# Fitting a minibinder to a Macrococcus DUF2691 protein

How can a small protein grip a surface where acidic side chains lie among aromatic and aliphatic ones? Nonpolar groups favor burial, whereas carboxylates give up water reluctantly unless offered polar partners. This site on a DUF2691 family protein from Macrococcus posed both demands.

Target sequence: MKWEVISMQGFILNEKGYVTFPYEILKHIEPYVKSLKWKVRCVEHNNPDNESFPLNEPHDYFLDGEQLFSLLQQYAHVQWIWGVLSGFPRELSWQEIKGKSNCYDITVDQPYLQNGLCHIEPQAVFELIALDSSETYVLIDDDAIISSLSSHFPHAERLESEFKKR

Starting 87-residue binder: MKYKFTNPEPTEQDRKNAELMLRAAKRRARSGRPAREPLDAEGYRNVKKYVVEVTDDDGKRYLVERIVAINEKGRQVILGLDMTPLD

This is the structural model for those sequences.
Amino acid sequence: MKWEVISMQGFILNEKGYVTFPYEILKHIEPYVKSLKWKVRCVEHNNPDNESFPLNEPHDYFLDGEQLFSLLQQYAHVQWIWGVLSGFPRELSWQEIKGKSNCYDITVDQPYLQNGLCHIEPQAVFELIALDSSETYVLIDDDAIISSLSSHFPHAERLESEFKKR
Amino acid sequence: MKYKFTNPEPTEQDRKNAELMLRAAKRRARSGRPAREPLDAEGYRNVKKYVVEVTDDDGKRYLVERIVAINEKGRQVILGLDMTPLD
Repeated sequence: MKWEVISMQGFILNEKGYVTFPYEILKHIEPYVKSLKWKVRCVEHNNPDNESFPLNEPHDYFLDGEQLFSLLQQYAHVQWIWGVLSGFPRELSWQEIKGKSNCYDITVDQPYLQNGLCHIEPQAVFELIALDSSETYVLIDDDAIISSLSSHFPHAERLESEFKKR
Repeated sequence: MKYKFTNPEPTEQDRKNAELMLRAAKRRARSGRPAREPLDAEGYRNVKKYVVEVTDDDGKRYLVERIVAINEKGRQVILGLDMTPLD
């Protein structure tokens, strides 16, 4: 029997030391993060010491990778409750990225779990999803980045689906 | 399920934090996720539970329950977040 293998891979990150702290994950792949363009949406966050992360609901935000990385580092101590980071190849224009935006309800729409392993944003090559302050999902197209993150998070569960239904 | 925590009287900042958390708590309630059982608090310190009444922009009242702790890196985390309508 011949089966096709899904090439995109993903991780579930739920360990106490880094759950829903995006910087604790993305700091390990800084050059990669900086090489992409980013869409940020659905962010709700903890507000320690009355500090508010600036990229929060109800808006979608569009940043280059250096801007995003700097803000995540500045607010590294702020836990996300909900939120999505979607990374796009730099060759895509902002008009293309914004023009394909659709409504998304993070609480009920989990296509990466419901429809098989897939991105929320079809044009994205990397996504990080913080759910309910308890789980972070990371969806990755690039094998080198998969390898780097798996070495830093050895206990992460893999999301890559098998071709069997169980 | 029980774990050990304190129930301190909320400060003004804790009440403000509950107001900011109301949108996230409403989002959780809309998701249909079950009420979160308290997470295993082993390895966290200063586990505290706050129950704060919050009024939204429409004048509707809610009790917002937050369970907070300090993780091993010294950062505040939310271990539980729920809300109960009062109206």

The binder met the target mainly through helix 1, strand 3 and several loops. Each mutant was made from, and compared with, the best design so far, called the template. All structures and binding effects described here were computed, not measured.

## Mutant 1

F to N at position 5 changed a loop residue with no steady target contact. Predicted affinity increased, and this became the template. N5 also lacked contacts, so any benefit was presumably indirect; elsewhere, binder R27 gained a salt bridge to target D105.

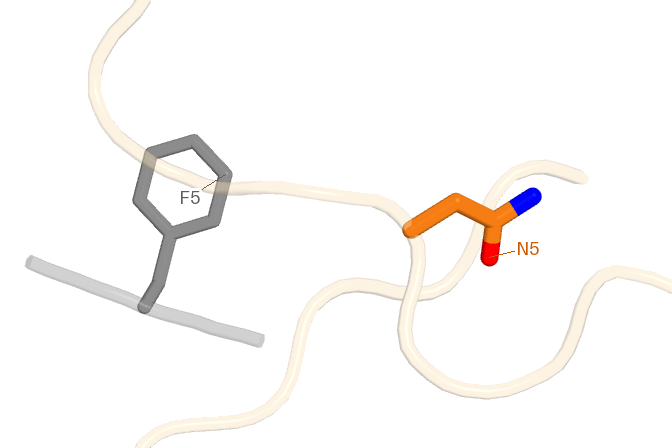
F to N at position 5, with the old side chain gray, the new orange, and no target residue (blue in other close-ups) near enough to draw. The close-ups each come from a single predicted structure, whose polar contacts are dashed; the text counts only contacts that most of the models share.

## Mutant 2

Helix 1 received A to K at position 24 and R to A at position 30. A24 had packed against target I81, with backbone hydrogen bonds to E44 and W82; R30 had grazed target D105 and T107. Predicted affinity decreased sharply. No reliable pose emerged, leaving crowding by lysine only a guess.

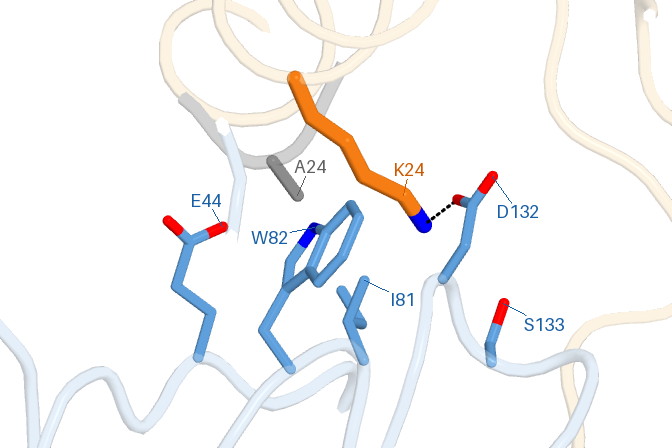
A to K at position 24, with target E44, I81 and W82.

## Mutant 3

This mutant combined N to D at position 17, Y to F at position 44 and R to Y at position 75. Helical N17 had brushed target N47, loop Y44 had touched target K16, and strand residue R75 had salt-bridged target E24 while contacting F21, A76 and H77.

The set was predicted to improve binding and was carried forward. D17 grazed target N50, F44 added target G17, and Y75 kept its neighbors, now hydrogen-bonding to E24. A ring plausibly suited that partly aromatic patch, though this mutant alone could not apportion credit.

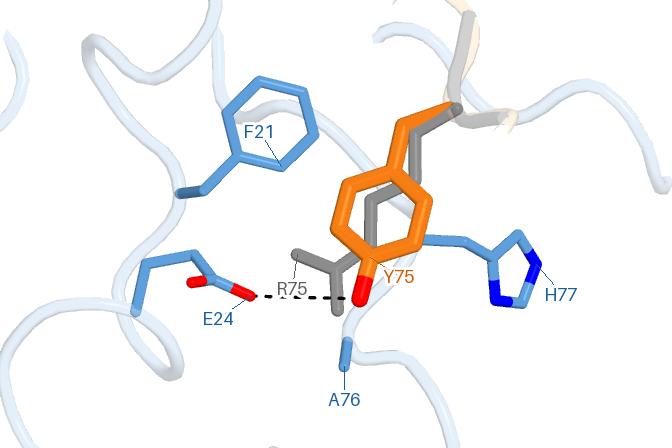
R to Y at position 75, with target F21, E24, A76 and H77.

## Mutant 4

R to W at position 27 replaced a helix residue that salt-bridged target E44, E57 and D105. Predicted affinity decreased. Tryptophan lay against target W82, T107, L131 and D132, but packing apparently could not replace charge pairing.

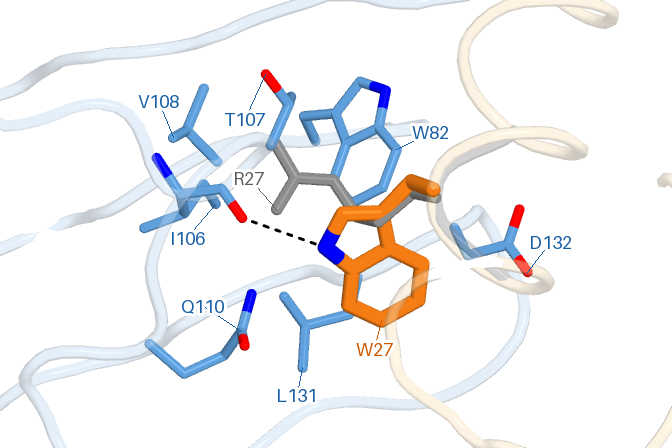
R to W at position 27, with target W82, T107, L131 and D132.

## Mutant 5

R to P at position 23 altered a residue only lightly touching target E44 and E57. It was predicted to impair binding severely. Proline grazed E44, and neighboring binder A24 lost its backbone hydrogen bond to target W82. Lacking an amide hydrogen, proline probably disturbed helix 1.

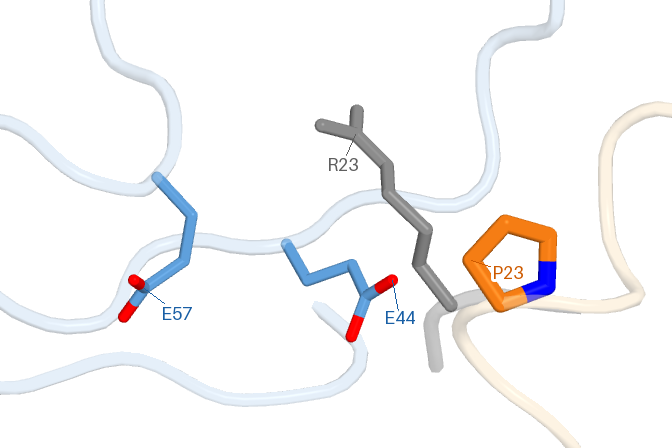
R to P at position 23, with target E44 and E57.

## Mutant 6

S to Q at position 31 lengthened a helix side chain resting on target T107. A large decrease in predicted affinity followed. Glutamine merely brushed target Q110, while binder A24 lost its hold on target I81 and W82, suggesting that the bulk displaced the helix.

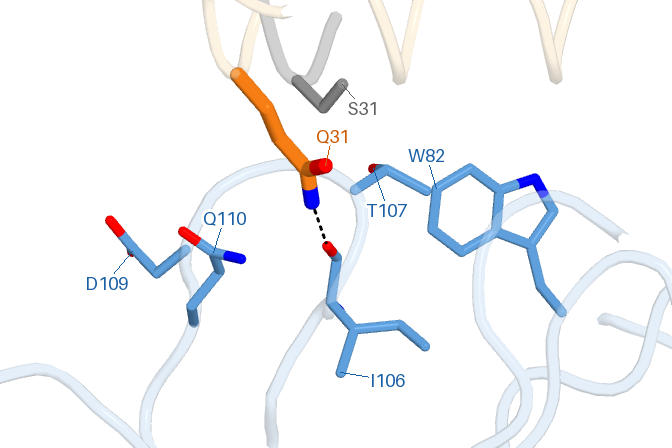
S to Q at position 31, with target T107 and Q110.

## Mutant 7

R to W at position 28 came with R to K at position 36 and I to V at position 78. Both arginines had salt-bridged target D132; I78, on strand 3, had packed against target N46 and I81. Predicted affinity decreased greatly. K36 kept its bridge, but W28 offered only packing and V78 no longer reached I81. Either loss could have mattered.

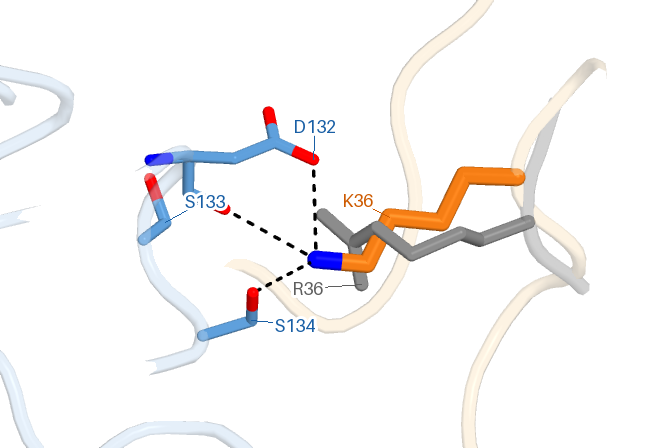
R to K at position 36, with target D132, S133 and S134.

## Mutant 8

K to E at position 16 accompanied Q to P at position 76. The lysine had grazed target N50, and the glutamine a patch including target N46, P48 and H77. The pair was predicted to impair binding markedly. E16 made no steady contact, P76 leaned on P48, and binder Y75 lost its hydrogen bond to target E24. Proline may have distorted strand 3.

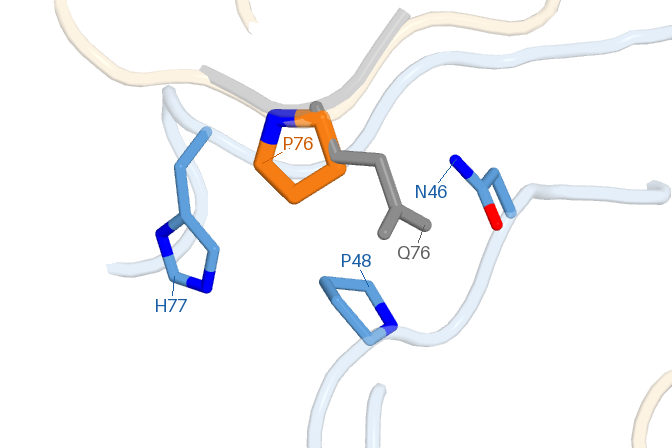
Q to P at position 76, with target N46, P48 and H77.

## Mutant 9

K to I at position 73 changed a loop residue that touched target Y18 and salt-bridged E24, close to the target's like-charged K27. Predicted affinity decreased steeply. Isoleucine retained only packing against E24, so the bridge probably outweighed any repulsion.

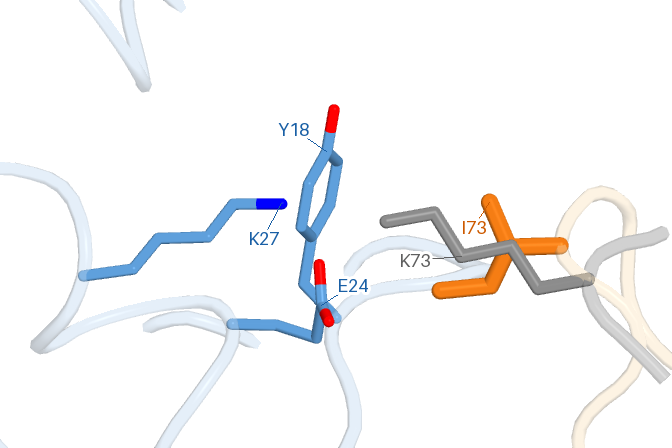
K to I at position 73, with target Y18, E24 and K27.

## Mutant 10

E to R at position 42 was paired with R to I at position 66. Loop residue E42 had made a backbone hydrogen bond to target K16, and R66, on strand 2, a hydrogen bond to target N46. Predicted affinity decreased. Both bonds disappeared, and R42 may also have repelled the target lysine.

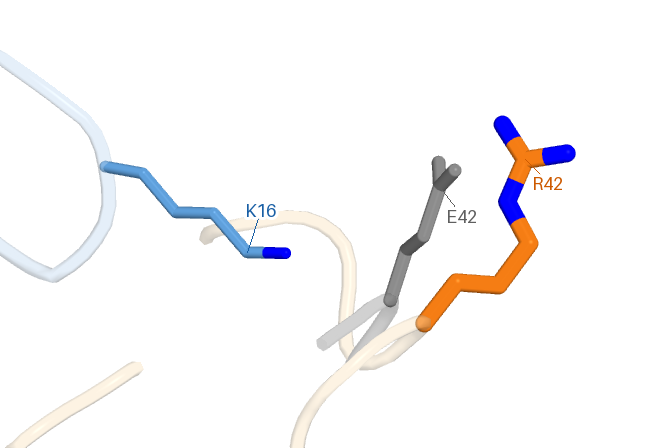
E to R at position 42, with target K16.

## Mutant 11

The mutations were A to H at position 24, R to H at position 28 and I to N at position 78. A24 and I78 had shared target I81, while R28 had salt-bridged target D132. Together they were predicted to impair binding strongly. H24 hydrogen-bonded to target E44 and H45, but H28 traded the bridge for a hydrogen bond and N78 lost its packing. The new bonds apparently could not compensate.

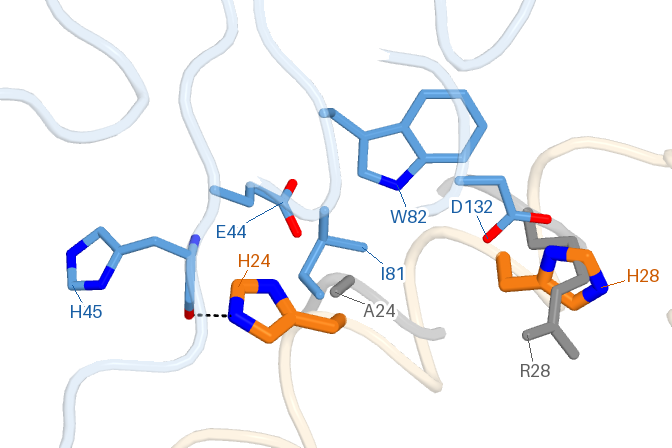
A to H at position 24 and R to H at position 28, with target E44, H45, I81, W82 and D132.

## Mutant 12

Y to R at position 75 reverted the tyrosine lying against target F21, E24, A76 and H77. Predicted affinity decreased. Arginine recovered its E24 salt bridge, while binder R36 lost its bonds to target D132. This isolated reversal suggested that tyrosine had contributed in mutant 3.

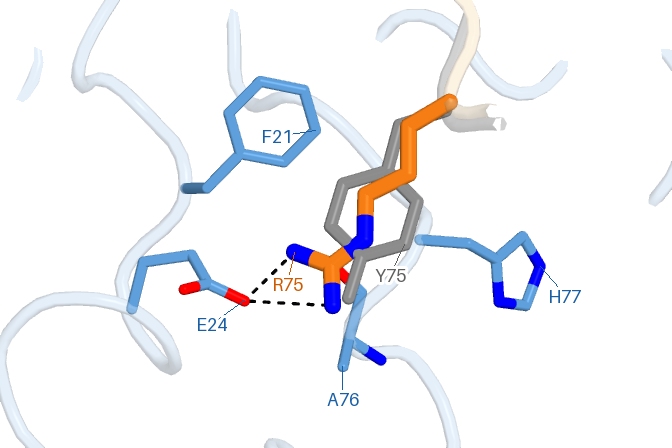
Y to R at position 75, with target F21, E24, A76 and H77.

## Mutant 13

A to N at position 24 enlarged the helix residue contacting target I81 and W82. This alone was predicted to impair binding severely. Asparagine still touched I81 but lost the backbone hydrogen bond to W82; close approach probably required a small side chain.

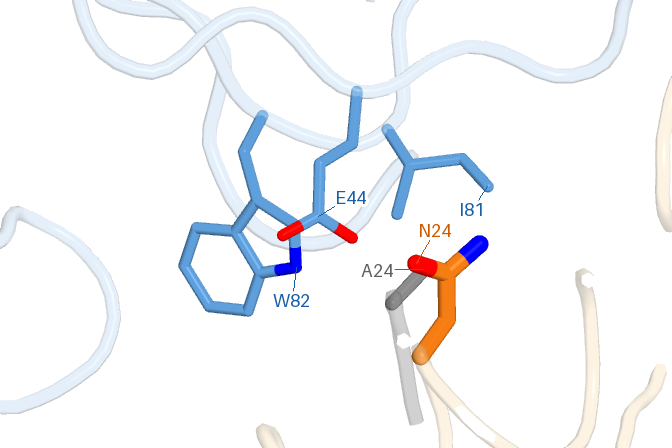
A to N at position 24, with target E44, I81 and W82.

## Mutant 14

K to D at position 2 changed a loop residue without steady contacts, and V to I at position 68 a strand residue grazing target N46. Predicted affinity was essentially unchanged, and the template stayed. Neither residue's contacts changed, consistent with peripheral roles.

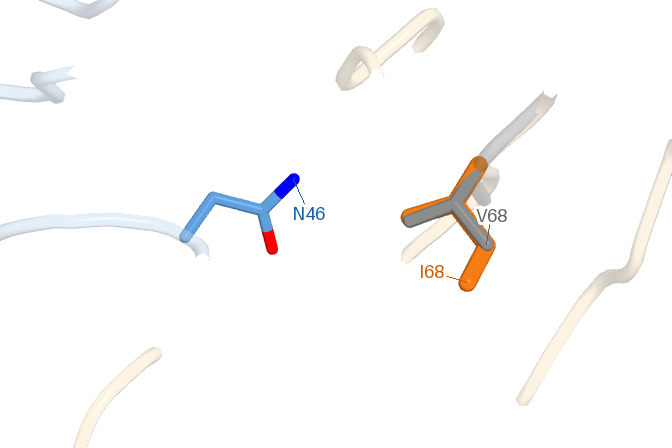
V to I at position 68, with target N46.

## Mutant 15

D to N at position 17 joined R to E at position 36 and E to D at position 42. The old residues had, respectively, brushed target N50, salt-bridged D132 and hydrogen-bonded to K16. Predicted affinity decreased sharply. All the replacements made only glancing contacts. Placing E36 near acidic target D132 was a plausible, though unisolated, cause.

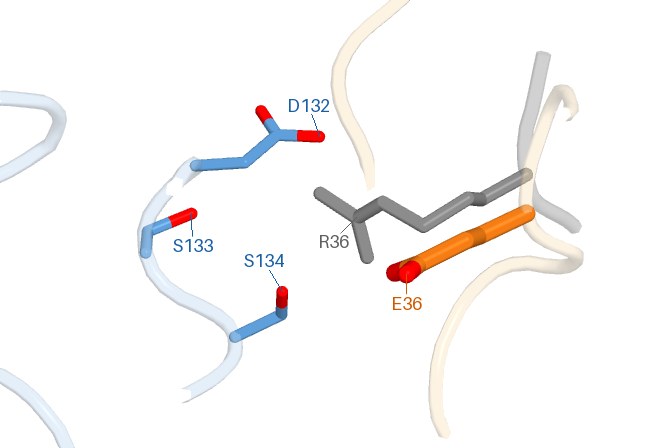
R to E at position 36, with target D132, S133 and S134.

## Mutant 16

A to I at position 24 and I to Y at position 78 enlarged residues packed against target I81. They were predicted to impair binding greatly. I24 lost the backbone bond to target W82, and Y78 lost I81, suggesting too little room for the added bulk.

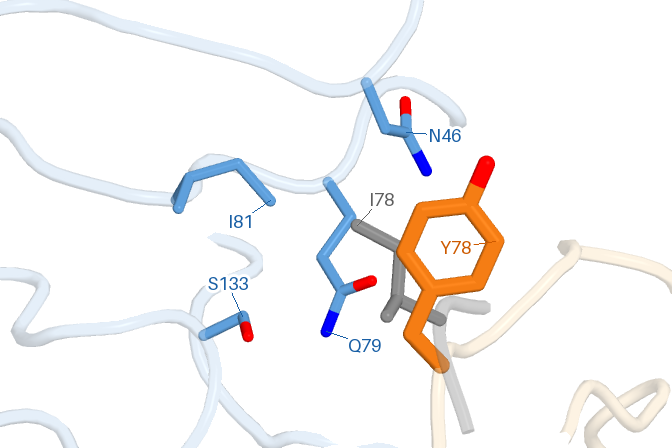
I to Y at position 78, with target N46, Q79 and I81.

## Mutant 17

E to K at position 19 and A to L at position 25 changed helix residues without steady target contacts. Predicted affinity increased, and both were kept. Neither new residue engaged the target, although binder L39 gained packing against target K16. The contacts offered no direct explanation.

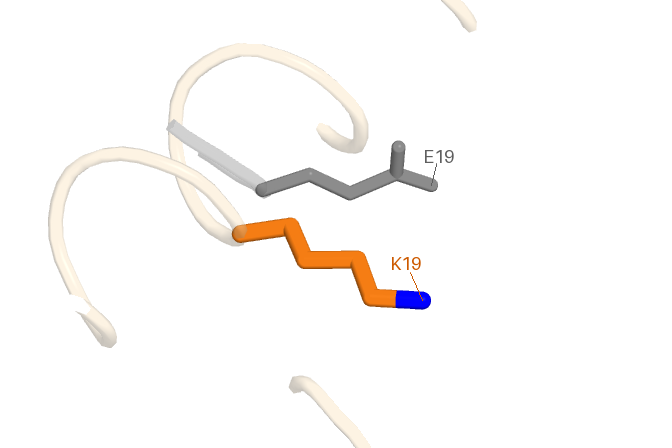
E to K at position 19, with no target residue near enough to draw.

## What the target wants from a binder

Mutant 17 was the best design, with predicted affinity far above the start. It carried N5, D17, K19, L25, F44 and Y75.

Final sequence: MKYKNTNPEPTEQDRKDAKLMLRALKRRARSGRPAREPLDAEGFRNVKKYVVEVTDDDGKRYLVERIVAINEKGYQVILGLDMTPLD

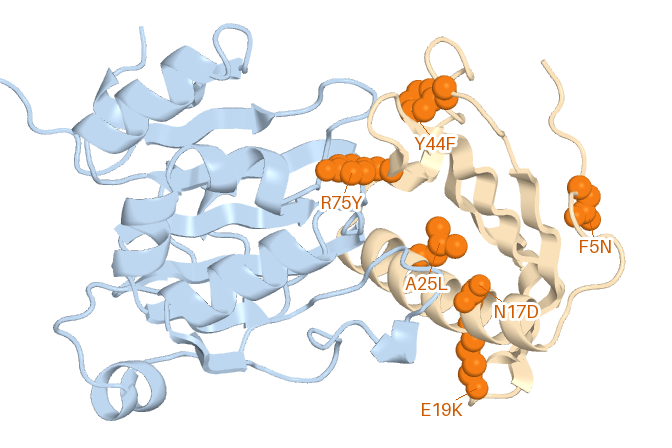
The final complex, with the target pale blue, the binder pale orange and side chains differing from the start as orange spheres.

The predictions favored a closely seated helix 1, with small residues at binder positions 24 and 31 and arginine at 27 facing target E44, E57 and D105. Combined mutants also supported, less directly, arginines at 28 and 36 near target D132.

Along strand 3 and its preceding loop, they favored lysine at 73 to pair with target E24, tyrosine at 75 against target F21 and H77, and probably isoleucine at 78 to cover target I81.

They disfavored bulk where the helix approached closely, nonpolar replacements for binder R27 or K73, and proline within helix 1 or, less certainly, strand 3.